# Substitutions in a minibinder against MjaVIP

The target was the putative type II restriction enzyme MjaVIP from Methanocaldococcus jannaschii.

Target sequence: MLHFGGFIMEINHISKILEKEREEYIRNKVEEYLKQGFSKDDAVNKANQSWRTYIGHRIQDVIYNLLKKFLKDSGLKVTTDKALNNRNLPEELDKVKRLIAINYGEYLFLPDADVIVYKVENNDIKIIAIISVKNSFRERRFETTYWKLKLKESPVTSHIKVFLATPDKDNEISYKCPNGKPKKMRIILEYELDGIYFLKEDFEETEKAKHFGKIVEDIIEISKKL

Starting binder sequence: SEEEEKILELLWKALFLLWEARYLAEKGDYEEAIKKLEEAVKLLEEALKIAKELGNEELIKLVEDLLKRVKYLIEEIKKKLEE

Co-folded model of the target and the binder:
Amino acid sequence: MLHFGGFIMEINHISKILEKEREEYIRNKVEEYLKQGFSKDDAVNKANQSWRTYIGHRIQDVIYNLLKKFLKDSGLKVTTDKALNNRNLPEELDKVKRLIAINYGEYLFLPDADVIVYKVENNDIKIIAIISVKNSFRERRFETTYWKLKLKESPVTSHIKVFLATPDKDNEISYKCPNGKPKKMRIILEYELDGIYFLKEDFEETEKAKHFGKIVEDIIEISKKL
Amino acid sequence: SEEEEKILELLWKALFLLWEARYLAEKGDYEEAIKKLEEAVKLLEEALKIAKELGNEELIKLVEDLLKRVKYLIEEIKKKLEE
Repeated sequence: MLHFGGFIMEINHISKILEKEREEYIRNKVEEYLKQGFSKDDAVNKANQSWRTYIGHRIQDVIYNLLKKFLKDSGLKVTTDKALNNRNLPEELDKVKRLIAINYGEYLFLPDADVIVYKVENNDIKIIAIISVKNSFRERRFETTYWKLKLKESPVTSHIKVFLATPDKDNEISYKCPNGKPKKMRIILEYELDGIYFLKEDFEETEKAKHFGKIVEDIIEISKKL
Repeated sequence: SEEEEKILELLWKALFLLWEARYLAEKGDYEEAIKKLEEAVKLLEEALKIAKELGNEELIKLVEDLLKRVKYLIEEIKKKLEE
């Protein structure tokens, strides 16, 4: 299948870029923490934690900018969890925030939505999709599925598509078990979410598991049915 | 180092252009897709120059492999234009 679905970058290119960036980042951060007086072991642990946050934001920025650029002509708008947490929200973004918030009695929480796609029709806002970005699945591996289930519980949010975007750096959901079956985590995520979009090429494509390059087309198609 | 940070930034910009070109090609906008890939080639050639000045063999190989891939994609899209 080499029709332009074969634009998928080779797994080694993305993985190698991520590896080199991690090496440079960790080296600089360990040096920084040592200067602050941390022990070597603490500096390494802090650097690794810092890296996970950094790489998540970097991938999120790529996804945000790509979606914003290509969805504009389709009448779709894109925002982020960071923008929604600003104190002085424009009225439009305040409405977006309220439309995705989940009620826990006297508290309102935003789902773990790194990127939010919505449209405005006749002064109404309709949330199309949220995208969660995960670099790896070492901790909170099913957090995205939890938020999908919570959004599904209310008729006002049940239409919202929940996507996962991931390089799956450690092959935790892209590779199969030795017996040829998908890993349990892959099965559950693919079943519960509306789509998984891989920033790598070494995985089995399915109706819900696709190369990241397909996310723009899929979002546009979904928005036309709403 | 500052030079290695520059190479990595150029690589990320090239990746963004590659994903952009993929989207354009899937919509059938082949000429614009080629333009984006050609821009990525220029960025990768700049990254390769810096990597060679540093003598960083791992970065040189990474950039060369990615550059080969992007040039391959340009040729594949050009074939589609002729159809």

All structures and outcomes here were predicted by computer, and none was measured.

## Design 1: Leu8Tyr and Asp65Arg

With Leu8Tyr and Asp65Arg, the binder was predicted to bind more weakly than the starting design. Leu8, in its first helix, had rested against target Lys20, Glu21 and Glu24, and Asp65, in its third, against target His13. The variant could not be placed reliably, leaving the cause unclear.

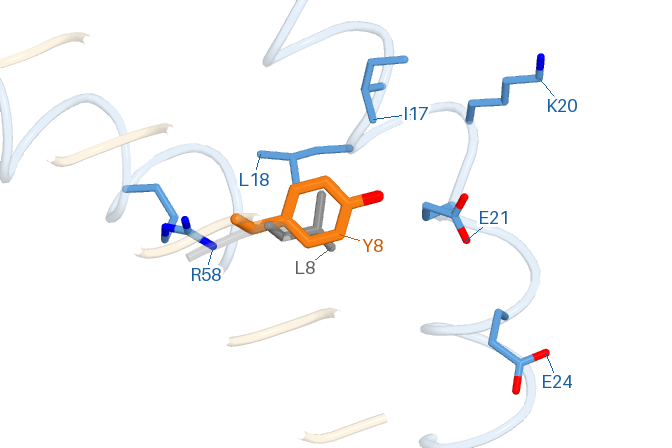
Leu8Tyr near target Lys20, Glu21 and Glu24, with the old side chain gray, the new one orange and target residues blue. Each close-up shows one of several predicted models, with close polar atoms joined by dashes; the description keeps to bonds found in a majority of the models.

## Design 2: Leu15Trp

Leu15Trp was predicted to be slightly harmful, so the starting design stood. Leu15 had touched target Ile17. Tryptophan may have been too bulky there, but no dependable pose was available to show it.

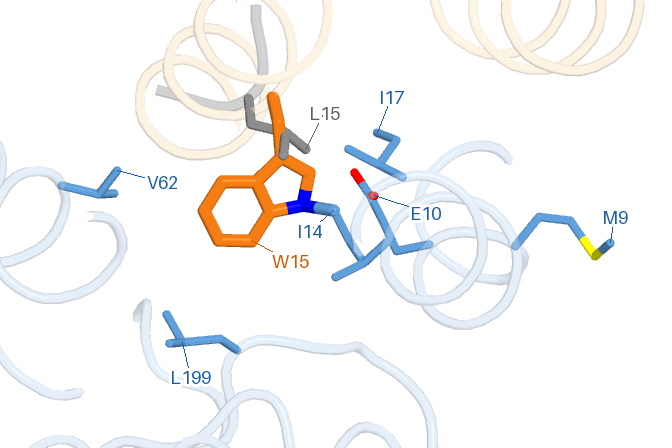
Leu15Trp with target Ile14, Ile17 and Val62.

## Design 3: Glu4Arg, Leu8Tyr and Arg22Leu

Together, Glu4Arg, Leu8Tyr and Arg22Leu were predicted to be helpful, giving the best design so far. Arg4 formed a salt bridge with target Glu24, replacing a like-charge pairing there and a bridge to target Arg27. Tyr8 kept leucine's contacts and hydrogen-bonded to the same glutamate. Position 22 traded target Gly5 for Phe7 and Glu10. No single substitution could be credited.

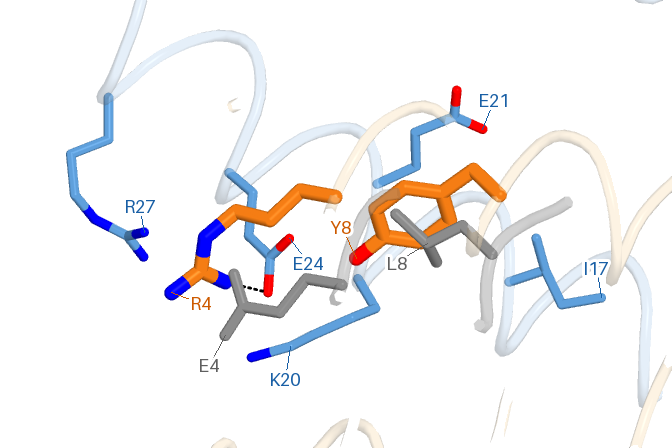
Leu8Tyr and Glu4Arg with target Lys20, Glu21, Glu24 and Arg27.

## Design 4: Trp12Phe and Glu20Gln

Adding Trp12Phe and Glu20Gln to design 3 was predicted to be severely damaging. Trp12 had nestled among target Ile14, Ile17, Leu18, Arg58 and Val62 and hydrogen-bonded to Glu21, while binder Glu20 had formed a salt bridge with target Lys69. Phenylalanine lacks the ring NH and glutamine the charge, so either loss might have mattered, although the new pose was uncertain.

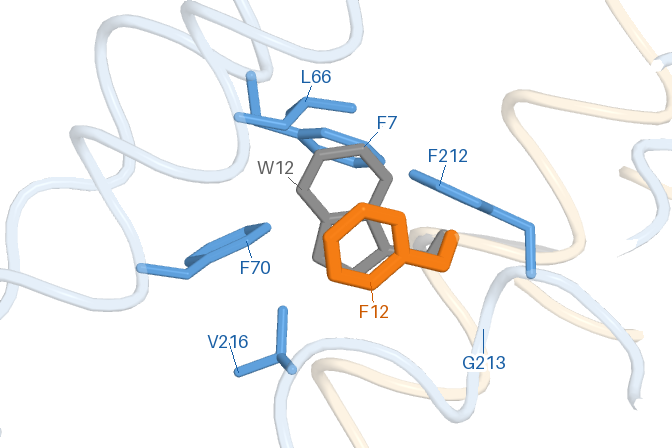
Trp12Phe, with the old binder overlaid on the new pose, and target Phe7, Leu66 and Phe70.

## Design 5: Arg4Glu, Leu15Phe and Asp65Arg

A variant carrying Arg4Glu, Leu15Phe and Asp65Arg was predicted to bind far more weakly than design 3. It gave up the arginine paired with target Glu24 and enlarged a side chain that had met target Ile14 and Ile17. Asp65 had lacked a stable partner. Repulsion and crowding were plausible causes, but the pose was too doubtful to tell.

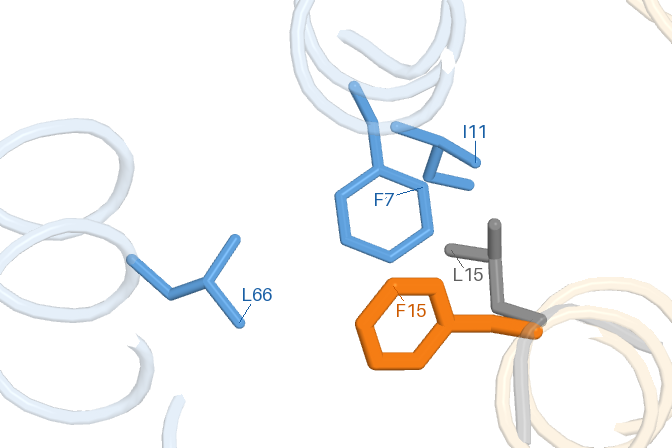
Leu15Phe, with the old binder overlaid on the new pose, and target Phe7, Ile11 and Leu66.

## Design 6: Tyr23Phe, Leu62Met and Asp65Arg

The combination of Tyr23Phe, Leu62Met and Asp65Arg was predicted to be harmful to design 3. Phe23 reached beyond target Phe70 into a hydrophobic patch including Leu66, Phe212 and Val216. Met62 added target Lys16, and Arg65 grazed target His13. Binder Tyr8, however, lost its hold on target Glu24. These mixed changes pointed to no single cause.

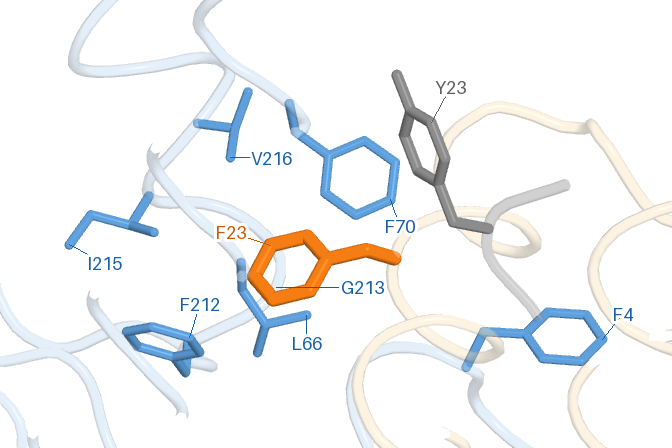
Tyr23Phe with target Leu66, Phe70, Phe212 and Val216.

## Design 7: Arg4Glu, Glu5Arg and Leu22Arg

With Arg4Glu, Glu5Arg and Leu22Arg, the binder was predicted to bind far more tightly than design 3, and it became the best design so far. Positions 4 and 22 had reverted, so only Glu5Arg and Leu8Tyr were carried forward.

Local contacts explained little: Glu4 lost the salt bridge to target Glu24, Arg5 only brushed target Asn28, and Arg22 kept target Phe7 but lost Glu10. The gain may have come from a shift in pose, which brought binder Leu11 against target Ile14 and Leu18.

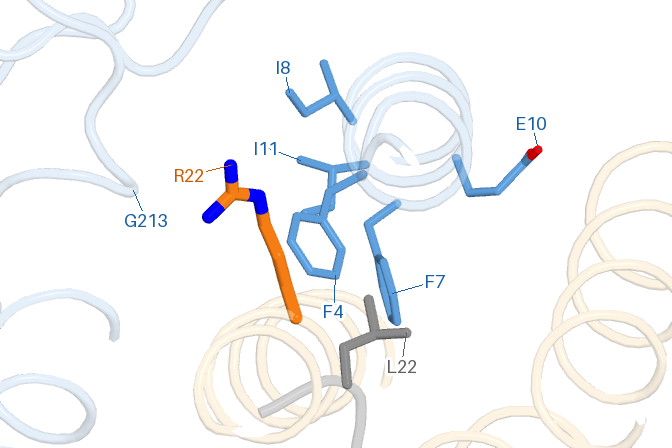
Leu22Arg with target Phe4, Phe7 and Glu10.

## Design 8: Arg5Glu, Tyr8Leu and Tyr72Glu

Introducing Arg5Glu, Tyr8Leu and Tyr72Glu into design 7 was predicted to be very harmful. Glu5 hydrogen-bonded to target Asn28 but placed negative charge near target Glu24, a possible source of repulsion. Leu8 still met target Lys20 and Glu21, and position 72 had no lasting contact before or after. The three effects could not be separated.

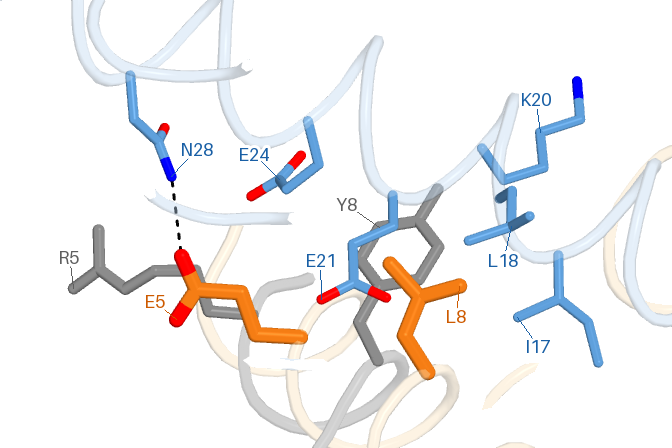
Tyr8Leu and Arg5Glu with target Lys20, Glu21, Glu24 and Asn28.

## Design 9: Leu18Ile

Leu18Ile alone was predicted to be damaging to design 7. Leu18 had lain against target Glu10 and Ile11, whereas Ile18 met target Ile8 in an altered pose. Isoleucine branches closer to the backbone, so shape probably mattered here beyond hydrophobicity.

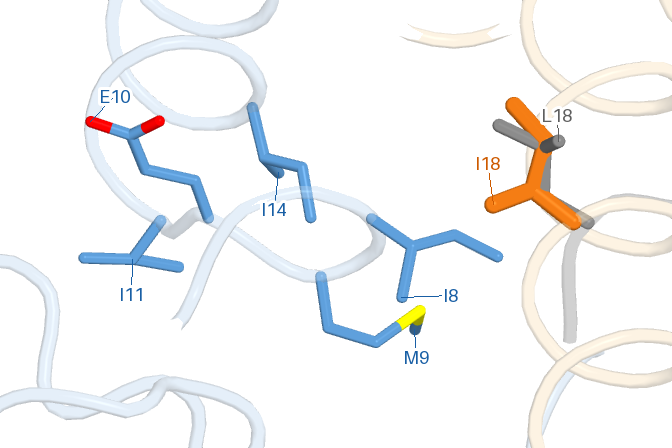
Leu18Ile with target Ile8, Glu10 and Ile11.

## Design 10: Trp19Phe

The Trp19Phe variant was predicted to bind more weakly than design 7. Trp19 had spanned target Ile11, Leu66 and Phe212. As the binder moved, Phe19 gained target Glu10 and Ile14 but lost Phe212, suggesting that the larger ring bridged this surface better.

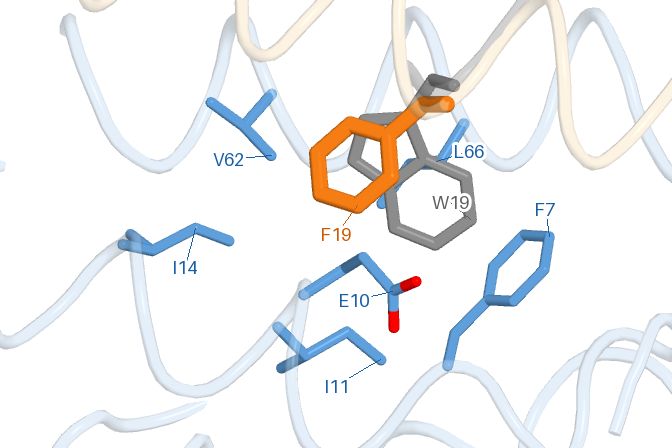
Trp19Phe, with the old binder overlaid on the new pose, and target Ile11, Ile14 and Leu66.

## Design 11: Arg22Leu and Tyr23Phe

Pairing Arg22Leu with Tyr23Phe was predicted to be advantageous, and this variant replaced design 7 as the best design so far. Leu22 contacted target Phe4 and Ile11 as well as Phe7. Phe23 gave up tyrosine's hydrogen bond to the backbone of target Phe212 but leaned on that residue, keeping target Leu66, Phe70, Gly213 and Val216. Elsewhere, binder Lys27 gained a salt bridge to target Asp73. Less polar side chains seemed to suit this hydrophobic patch, though neither substitution was tested alone.

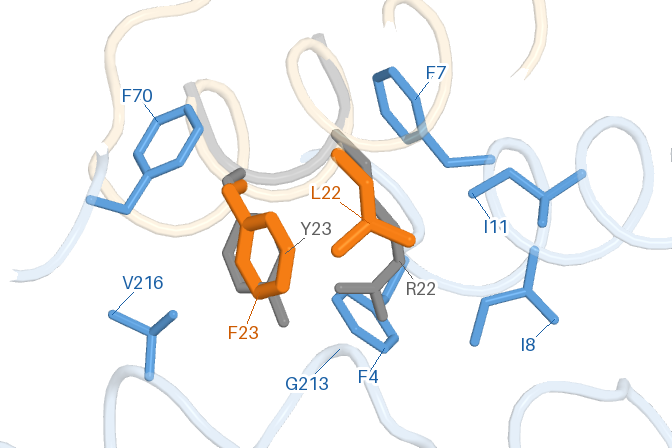
Tyr23Phe and Arg22Leu with target Phe4, Phe7, Ile11, Phe70 and Val216.

## Design 12: Asp65Arg

On its own, Asp65Arg was predicted to be harmful to design 11. Asp65 had hydrogen-bonded to target His13. Arg65 touched that histidine without the bond and approached the positive target Lys16, and the pose changed. Repulsion and the lost bond were plausible causes, and this substitution may also have burdened designs 1, 5 and 6.

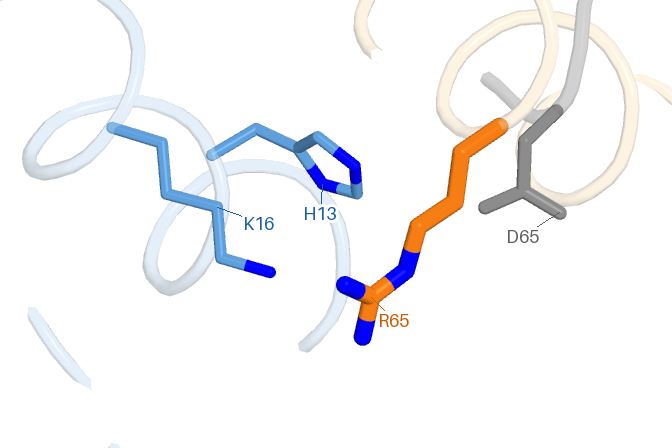
Asp65Arg with target His13 and Lys16.

## Design 13: Ile50Lys and Asp65Arg

With Ile50Lys and Asp65Arg, the binder was predicted to bind more weakly than design 11. Position 50, in the second helix, made no persistent target contact with either side chain. Arg65 again lost the bond to target His13 and sat near Lys16 in a displaced pose, consistent with design 12.

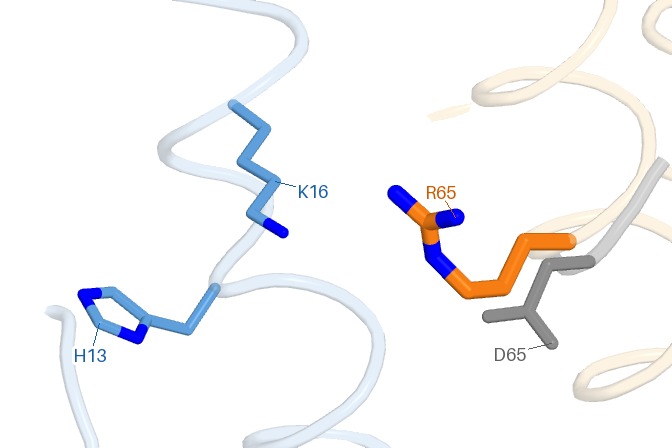
Asp65Arg beside target His13 and Lys16.

## Design 14: Arg69Tyr

Arg69Tyr, in the third helix, was predicted to be damaging to design 11. Both side chains contacted target Glu10 and His13, but only arginine formed a salt bridge with Glu10. Tyrosine's new hydrogen bonds to the backbone of target Gly6 and Phe7 apparently did not compensate.

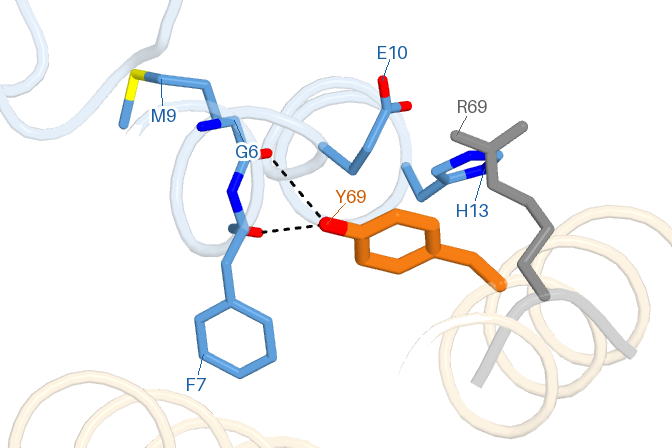
Arg69Tyr with target Gly6, Phe7, Glu10 and His13.

## The final design

Design 11 was the best overall and was predicted to bind far more tightly than the starting design, with a confidently modelled interface. It carried Glu5Arg, Leu8Tyr, Arg22Leu and Tyr23Phe.

Final sequence: SEEERKIYELLWKALFLLWEALFLAEKGDYEEAIKKLEEAVKLLEEALKIAKELGNEELIKLVEDLLKRVKYLIEEIKKKLEE

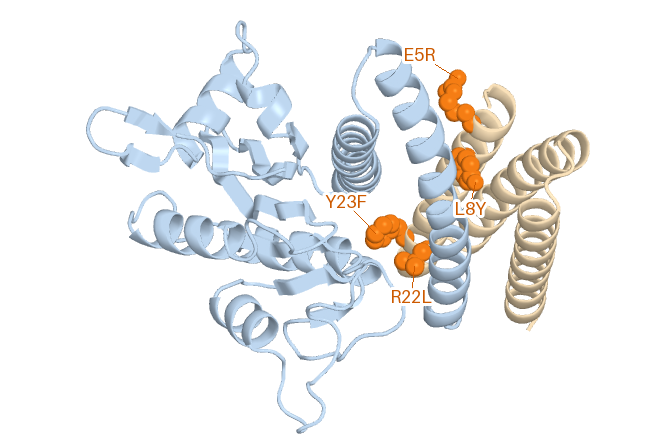
The final complex, with the target pale blue, the binder pale orange and side chains that differ from the start as orange spheres.

## What the predictions favored

The binder's first helix carried most of the interface. The predictions favored tryptophan at 19 and leucine at 18, with a slight preference for leucine over tryptophan at 15. Support for Leu22 and Phe23 against the target's phenylalanine-rich patch, and for keeping Trp12 and Glu20, came only from combined substitutions.

Around this hydrophobic core, they favored binder Asp65 beside target His13 and Lys16, and binder Arg69 opposite target Glu10. Binder Arg5 and Tyr8, toward the acidic target Glu21 and Glu24, also appeared useful, though neither was isolated.

The changes to avoid were arginine at 65, tyrosine at 69, isoleucine at 18 and a smaller ring at 19. Even conservative substitutions could shift the pose and weaken predicted binding.